Engineer: The target is a DUF2442 domain-containing protein from Desulfosporosinus, and the binder is a nanobody. Each chain is numbered straight through from its first residue.
Target sequence: MIPPKVKEVVATNDYSLIVTFDNAVIKQYNMQNMIQHPRFLSLKNKALFMTVKVEMGGYGVSWDSEIDLSENELWTQGIEM
Starting nanobody sequence: QVQLVESGGGSVQPGESLRLSCQASGRAVRDFTMAWYRQAPGKQRELVARILTDGAALYGDSAWGRFTISRDNTRNTVYLQMTSLNVEDTAVYYCNGLFIDLGGNREVYQYWGRGTQVTVSS

The predicted pose of the binder on its target:
């Protein structure tokens, strides 16, 4: 099935993303373990982590040109709130 | 501190309408992402509708254009207008609020009401 698109994202102080999808569902996506991986290590900088934004078209979220997560990852691995 | 209180439930016949209200206290509803959920006997709780802080309304599959969520900041109240009700809409309806303190600690706070019963039967 096609995952819903991301409508809104908010970063929390404890390294979670609160993601609102365009089907009205909200999920919490915990990044505590992911920031230990080489691809996401720069996000240990909380100021950078807090800059997360929704990508054009809602196909995911990003922090800069090299660090992103797809809407499918957020949908399948997030925990519904 | 923050409390959500639902009202407006009751018994109606198929095809009729009902408006549910969720009155908040302790904080302004304009600062919340507010939602209605419902739970029918023997079923999992399901999202019905959500209204974001910017006023955008989003709907779950169960609403199917029959329900409308709205917010009245003056009365600190969120509504669910339900039309063309059928037996499948029988459930306890719950108000939900999510608050994220963006200007402060960026913690997520979630609040639930106790629910209001809606019964549709002939």
């Amino acid at each position: 099935m096609i995952p819903p698109k991301v409508k809104e994202v908010v970063a929390t102080n404890d390294y979670s993303l609160i993601v609102t999808f365009d089907n009205a569902v909200i999920k919490q996506y915990n990044m505590q373990n992911m920031i230990q991986h080489p691809r996401f290590l720069s996000l240990k900088n909380k100021a950078l982590f807090m800059t997360v934004k929704v990508e054009m078209g809602g196909y995911g979220v990003s922090w800069d040109s090299e660090i992103d997560l797809s809407e499918n990852e957020l949908w399948t691995q997030g925990i519904e709130m | 501190q923050v409390q959500l209180v639902e009202s407006g439930g009751g018994s109606v016949q198929p095809g009729e309408s009902l408006r549910l209200s969720c009155q908040a206290s302790g904080r302004a509803v304009r600062d919340f992402t507010m939602a209605w959920y419902r739970q029918a006997p023997g079923k999992q709780r399901e999202l019905v509708a959500r209204i974001l802080t910017d006023g955008a309304a989003l709907y779950g599959d169960s609403a199917w254009g029959r329900f409308t969520i709205s917010r009245d900041n003056t009365r600190n109240t969120v509504y669910l207008q339900m039309t063309s009700l059928n037996v499948e809409d029988t459930a306890v309806y719950y108000c939900n609020g999510l608050f994220i303190d963006l200007g402060g600690n960026r913690e997520v706070y979630q609040y639930w009401g106790r629910g209001t019963q809606v019964t549709v039967s002939s």
The contacts and effects discussed here are what a structure prediction model expects, and real binding may differ.

Engineer: The starting design is the first baseline. In CDR2, R50's side chain hydrogen-bonds to the backbone of the target's A24 and lies against its I26, while L58 rests on A24. Is R50->Q/L58->M likely to hurt the interaction with the target?

Analyst: Yes, it is predicted to hurt it badly, so the baseline stays. The model no longer settles on a trustworthy placement, so new contacts can't be read. Glutamine is shorter than arginine and uncharged, which may cost the hold on A24 and I26, but the two changes can't be separated.

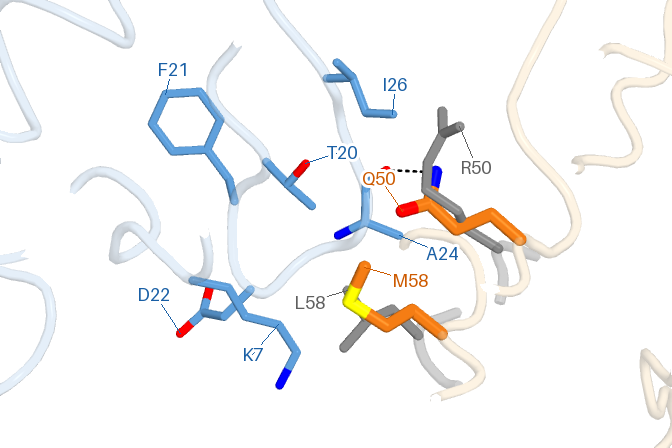
Close-up of R50->Q and L58->M near the target's A24 and I26, with old side chains gray, new ones orange and target residues blue. The close-ups each come from a single predicted structure, whose polar contacts are dashed; the discussion ignores those that don't recur across predictions.

Engineer: Now R50->M/L58->I/N105->G. R50 and L58 have the contacts just described, and N105, in CDR3, only brushes the target's N13. Stronger binder, weaker binder, or no change?

Analyst: Weaker binder, by a wide margin in the predictions. The baseline stays. Again the model gives no reliable placement. Methionine is long but can't hydrogen-bond through its side chain as arginine does, a plausible part of the loss.

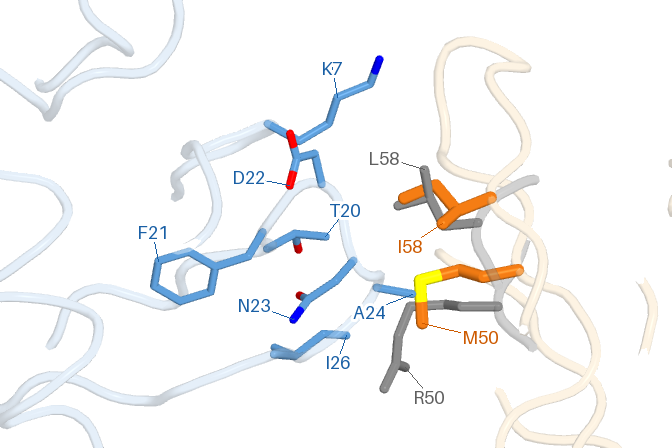
Close-up of R50->M and L58->I near the target's D22, A24 and I26.

Engineer: Take R50->H/L102->F. R50 holds A24 and I26, and L102, in CDR3, lightly touches the target's V10. Is this variant a stronger binder?

Analyst: No, it is predicted to be a much weaker one, and the baseline stays. No dependable interface emerges. Histidine can hydrogen-bond but is shorter than arginine, so it may not replace both of R50's contacts. The share owed to L102->F is unknown.

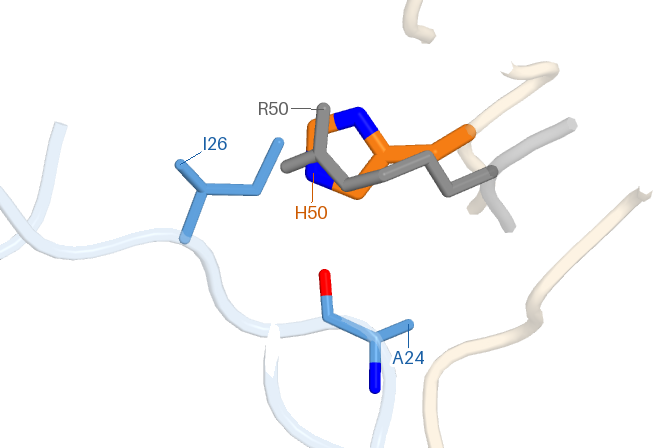
Close-up of R50->H near the target's A24 and I26.

Engineer: Next is R106->G/V108->S, both in CDR3. R106's side chain hydrogen-bonds to the backbone of the target's A11 and packs against T12 and M50; V108 covers I18. Is the pair likely to hurt the interaction?

Analyst: Yes, the predictions make it weaker, and the baseline stays. G106 only grazes T12, and S108 only grazes M81. The binder's G104 gains a backbone hydrogen bond to N13, but L52 comes off K7, I100 comes off V10, and D54 now sits near E8, negative beside negative. Glycine has no side chain to replace arginine's contacts, which probably contributes.

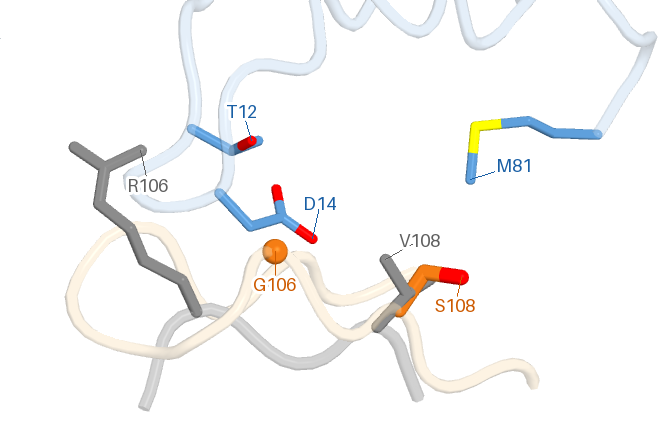
Close-up of R106->G and V108->S near the target's T12 and M81.

Engineer: Sort R50->F/R106->T into a bin: stronger, weaker, or no change. R50 is on A24 and I26, R106 on A11, T12 and M50.

Analyst: Weaker binder, with a large predicted drop, so the baseline stays. The model can't place this variant with confidence. Phenylalanine offers bulk but no hydrogen bond, and threonine is much smaller than arginine, so both anchors may suffer.

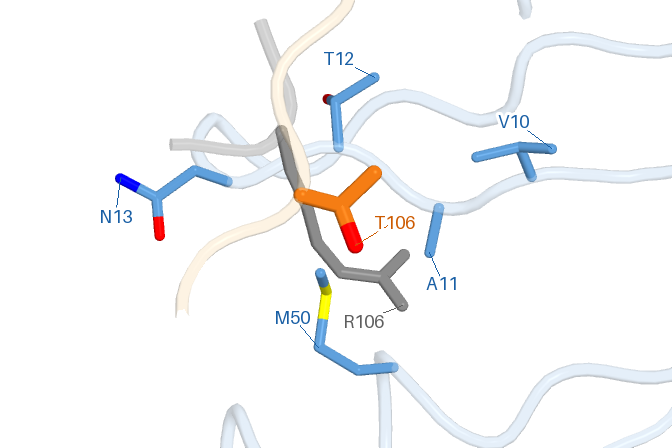
Close-up of R106->T near the target's A11, T12 and M50.

Engineer: R50->K/N105->H keeps a positive charge at 50, where R50 bonds to A24's backbone and packs on I26. N105 only brushes N13. Is the variant a stronger binder?

Analyst: No, it is predicted to be far weaker, and the baseline stays. There is no reliable placement to inspect. If position 50 is to blame, positive charge alone doesn't seem to be enough there.

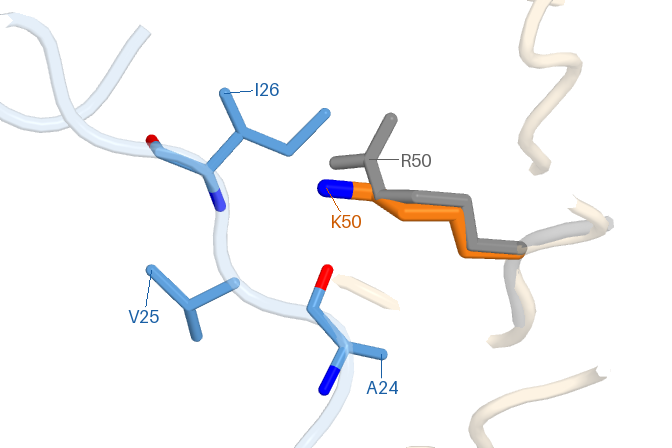
Close-up of R50->K near the target's A24, V25 and I26.

Engineer: Consider T53->R/L98->I. T53, in CDR2, has no steady contact with the target, and L98, in CDR3, packs on I26. Is this likely to hurt the interaction?

Analyst: No, it should actually help, according to the predictions, and this variant becomes the new baseline. R53 comes loosely near the target's E8 and V10, I98 packs on both I26 and M81, and R50 now also packs on A24. A positive side chain near negative E8 is a sensible reason, though neither change is tested alone.

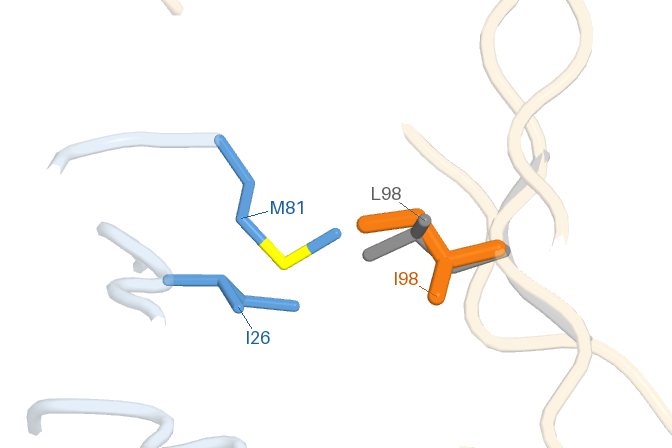
Close-up of L98->I near the target's I26 and M81.

Engineer: From that baseline, I100->F/L102->E/R106->H changes three CDR3 positions. I100 packs on V10 and I18. L102 lightly touches V10. R106 bonds to A11's backbone through its side chain, shares a backbone-to-backbone hydrogen bond with N13, and packs on T12, N13 and M50. Which bin?

Analyst: Stronger binder, in the model's estimate, and the new baseline. F100 stays on V10 and I18, and E102 now packs on V10. H106 keeps the backbone bond with N13 and the packing on N13 and M50, but gives up the bond to A11. L58 also reaches D22. Phenylalanine's larger greasy surface may suit V10 and I18, though the credit can't be divided.

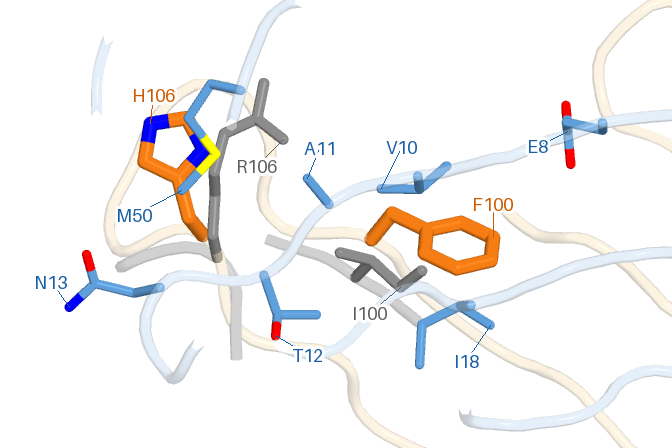
Close-up of I100->F and R106->H near the target's V10, N13, I18 and M50.

Engineer: Is the Y59->V/I98->A variant a stronger binder? Y59, in CDR2, brushes N23 and A24, and I98 packs on I26.

Analyst: No, a much weaker one is predicted, and the baseline stays. The nanobody shifts to a different pose, where V59 only grazes the target's I2 and A98 touches nothing steadily. Alanine is probably too small to fill isoleucine's place.

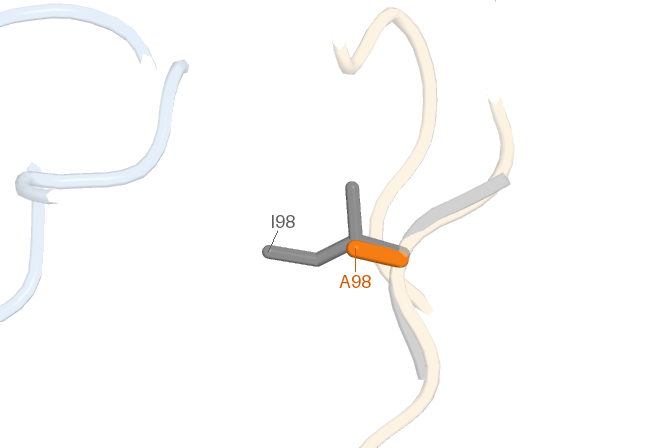
Close-up of I98->A, with no target residue near enough to be drawn.

Engineer: R50->K/A56->K puts two lysines in CDR2. R50 bonds to A24's backbone and packs on A24 and I26, while A56 lightly touches K7. Is it likely to hurt the interaction?

Analyst: Yes, severely, by prediction, and the baseline stays. K50 keeps its bond to A24 but no longer packs on I26, and K56 only brushes D22. L47 leaves A24 and V25, and L58 leaves D22. New contacts appear, including a D54 salt bridge with K7, but they don't seem to make up for the lost packing.

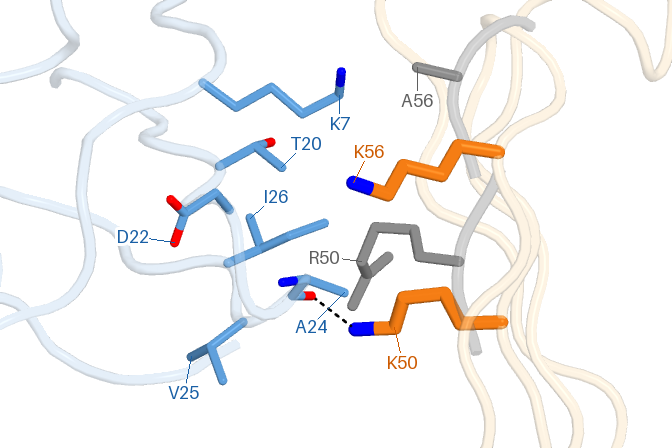
Close-up of R50->K and A56->K near the target's K7, D22, A24 and I26.

Engineer: R30->S/T33->S is in CDR1. R30 has no steady target contact, and T33 only brushes I26. Stronger, weaker, or no change?

Analyst: Stronger binder, as predicted, and the new baseline. Neither serine makes a steady contact; the one gain is L58 packing on K7. The contacts don't really explain the improvement.

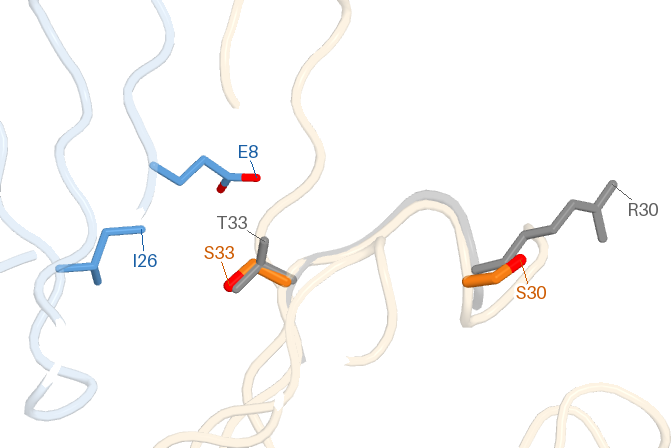
Close-up of R30->S and T33->S near the target's E8 and I26.

Engineer: Is R50->F/L52->Q/Q110->I a stronger binder? R50 holds A24 and I26, L52 in CDR2 packs on K7, and Q110 in CDR3 brushes M81.

Analyst: No, the model expects a far weaker one, and the baseline stays. It finds no placement it can trust. Losing arginine's hydrogen-bonding ability at 50 is a likely factor, but three changes came together.

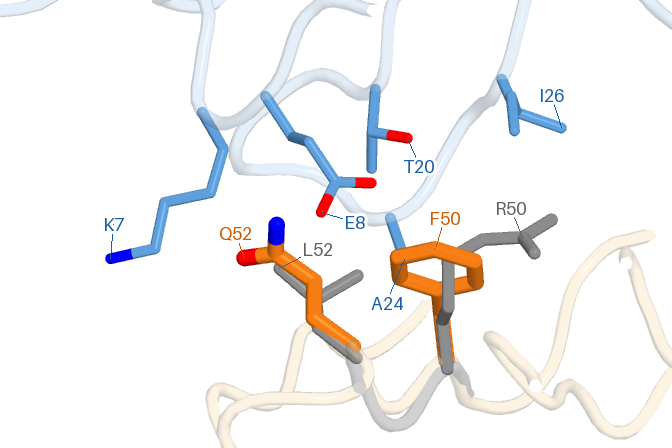
Close-up of R50->F and L52->Q near the target's K7, A24 and I26.

Engineer: In the baseline, R53 now forms a salt bridge with E8, Y59 brushes N23 and A24, and E102 packs on V10. Is R53->K/Y59->V/E102->L likely to hurt?

Analyst: Yes, a large loss is predicted, and the baseline stays. K53 has no steady contact, V59 still only brushes N23 and A24, L102 barely meets V10, and L58 comes off K7. Lysine is also positive, but it is shorter than arginine and may not reach E8 as well.

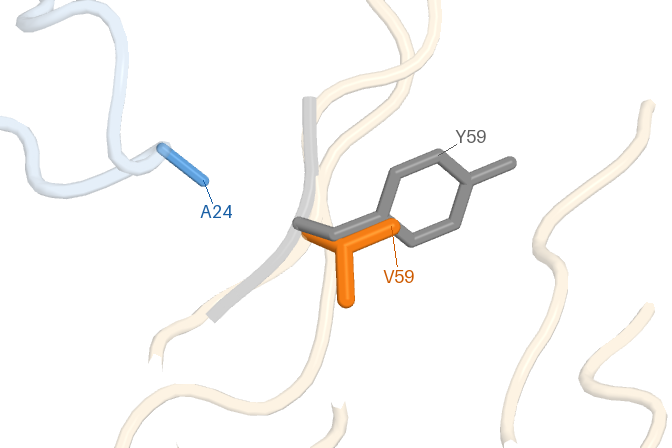
Close-up of Y59->V near the target's A24.

Engineer: Sort L58->R/N105->V. L58 packs on K7, D22 and A24, and N105 brushes N13.

Analyst: Weaker binder, by a large predicted margin, and the baseline stays. R58 still packs on A24 but sits near K7, positive beside positive, which is the likely problem. V105 still just brushes N13, and L47 loses V25. D54 gains a salt bridge with K7, which doesn't rescue the variant.

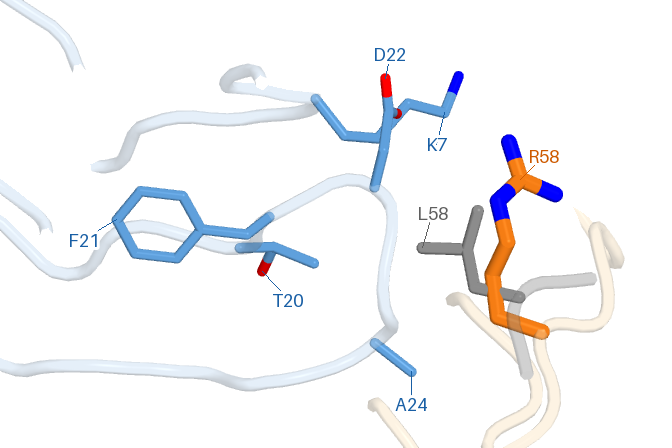
Close-up of L58->R near the target's K7, D22 and A24.

Engineer: F100 packs on V10 and I18; H106 packs on T12, N13 and M50 and shares the backbone bond with N13. Is F100->L/H106->R a stronger binder?

Analyst: No, it is predicted to be much weaker, and the baseline stays. R106 regains the side-chain bond to A11's backbone and keeps the one with N13, yet L100 touches only V10, and E102 leaves V10. Leucine's smaller side chain may leave I18 uncovered.

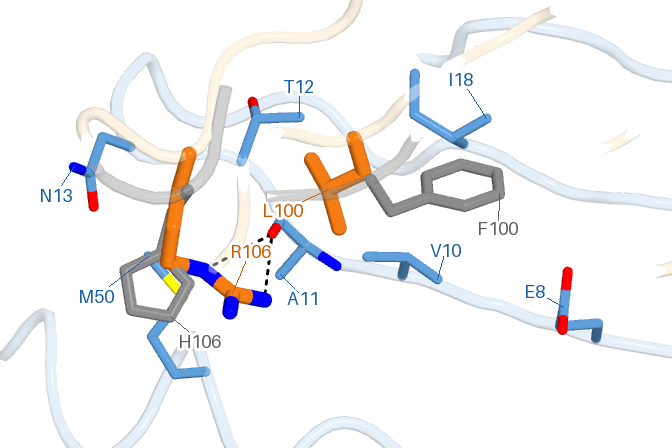
Close-up of F100->L and H106->R near the target's V10, A11, N13, I18 and M50.

Engineer: R50->K/E102->D keeps the charge at both positions. R50 bonds to A24 and packs on A24 and I26; E102 packs on V10. Is it likely to hurt the interaction?

Analyst: Yes, a large drop is predicted, and the baseline stays. K50 keeps the bond to A24's backbone but loses its packing, while D102 makes no steady contact. L47 also leaves V25, and L58 leaves D22. Both new side chains are shorter, which fits the lost contacts.

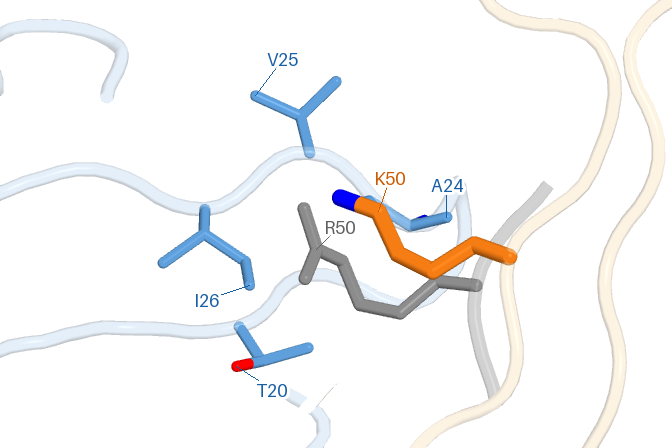
Close-up of R50->K near the target's A24, V25 and I26.

Engineer: Which bin for R53->K/A56->G? R53 has its salt bridge with E8, and A56 brushes K7.

Analyst: Weaker binder, the predictions say, and the baseline stays. Neither new residue has a steady contact, and L58 leaves K7. L52 now packs on E8 and N105 gains a backbone hydrogen bond to N13, but E107 sits near D14, both negative. Losing the E8 salt bridge is the likeliest cost.

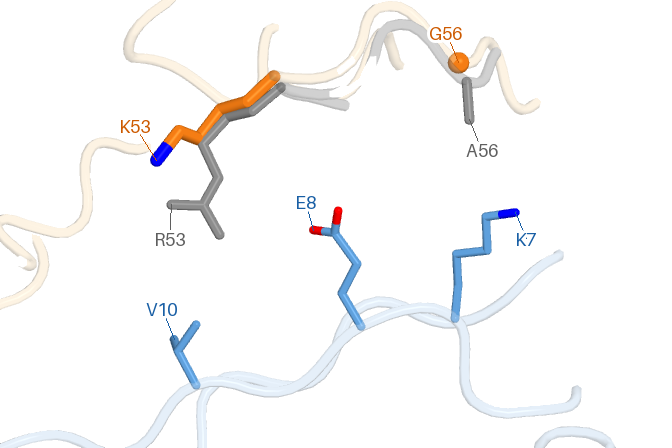
Close-up of R53->K and A56->G near the target's K7, E8 and V10.

Engineer: And R53->K/Y59->H, with R53 on E8 and Y59 brushing N23 and A24: is it a stronger binder?

Analyst: No, a weaker one is predicted, and the baseline stays. K53 again has no steady contact, and H59 only brushes N23 and A24. L58 leaves K7 and D22, and E102 leaves V10, while V108 gains M81. The missing salt bridge again fits the loss.

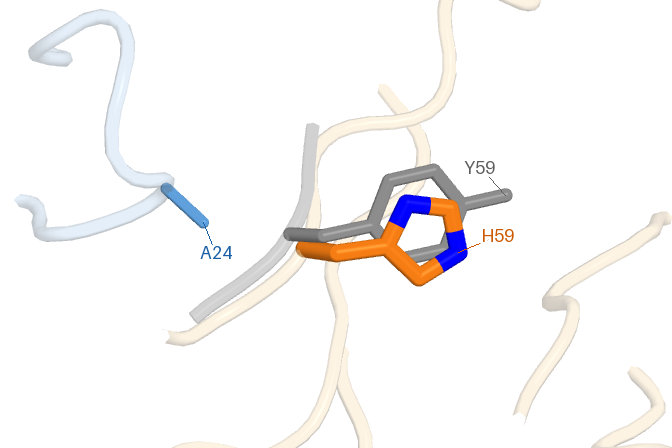
Close-up of Y59->H near the target's A24.

Engineer: Which design is the overall best?

Analyst: The baseline set by R30->S/T33->S, which also carries T53->R/L98->I and I100->F/L102->E/R106->H. It is predicted to be far stronger than the starting design.
Best design sequence: QVQLVESGGGSVQPGESLRLSCQASGRAVSDFSMAWYRQAPGKQRELVARILRDGAALYGDSAWGRFTISRDNTRNTVYLQMTSLNVEDTAVYYCNGIFFDEGGNHEVYQYWGRGTQVTVSS

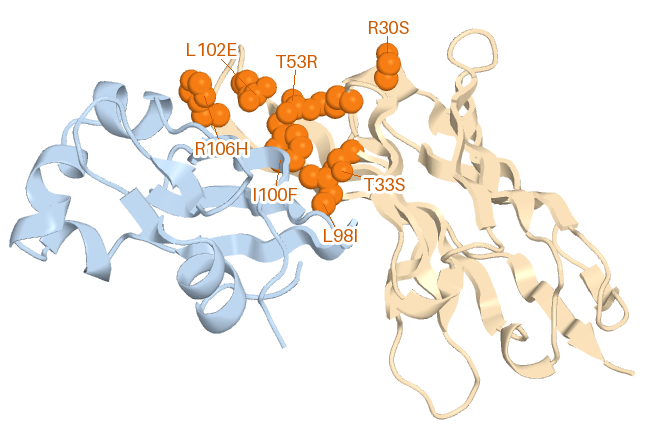
The whole complex, target pale blue and nanobody pale orange, with side chains that differ from the start as orange spheres.

Engineer: So what does this target want from a binder?

Analyst: The predictions favor a greasy surface with a few well-placed polar anchors. Position 50 wants arginine: glutamine, methionine, histidine, phenylalanine and lysine all appear only in much weaker variants. Each had a partner change, but lysine's two readable cases suggest that bonding to A24 isn't enough without packing on I26.

Position 53 also favors arginine, for its salt bridge with E8. Lysine loses that bridge in all three variants that carry it, whatever the partner.

Around these, the target's V10, I18, A24, V25 and I26 call for greasy side chains: leucine at 47 and 58, isoleucine at 98, phenylalanine at 100 and valine at 108. Alanine at 98 and leucine at 100 look too small, and arginine at 58 brings unwelcome positive charge near K7, though each was tried with a partner.

The other lessons are looser. Glutamate at 102 packs on V10, and neither aspartate nor leucine matches that contact. Histidine at 106 works alongside F100 and E102, but its own share is unknown. Tyrosine at 59 is best left alone, since valine and histidine appear only in weaker variants. The serines at 30 and 33 are favored without a clear contact to explain why.

What to avoid, then, is trimming the side chains that fill the greasy patch, placing like charges together near K7 or E8, and assuming that lysine can stand in for arginine.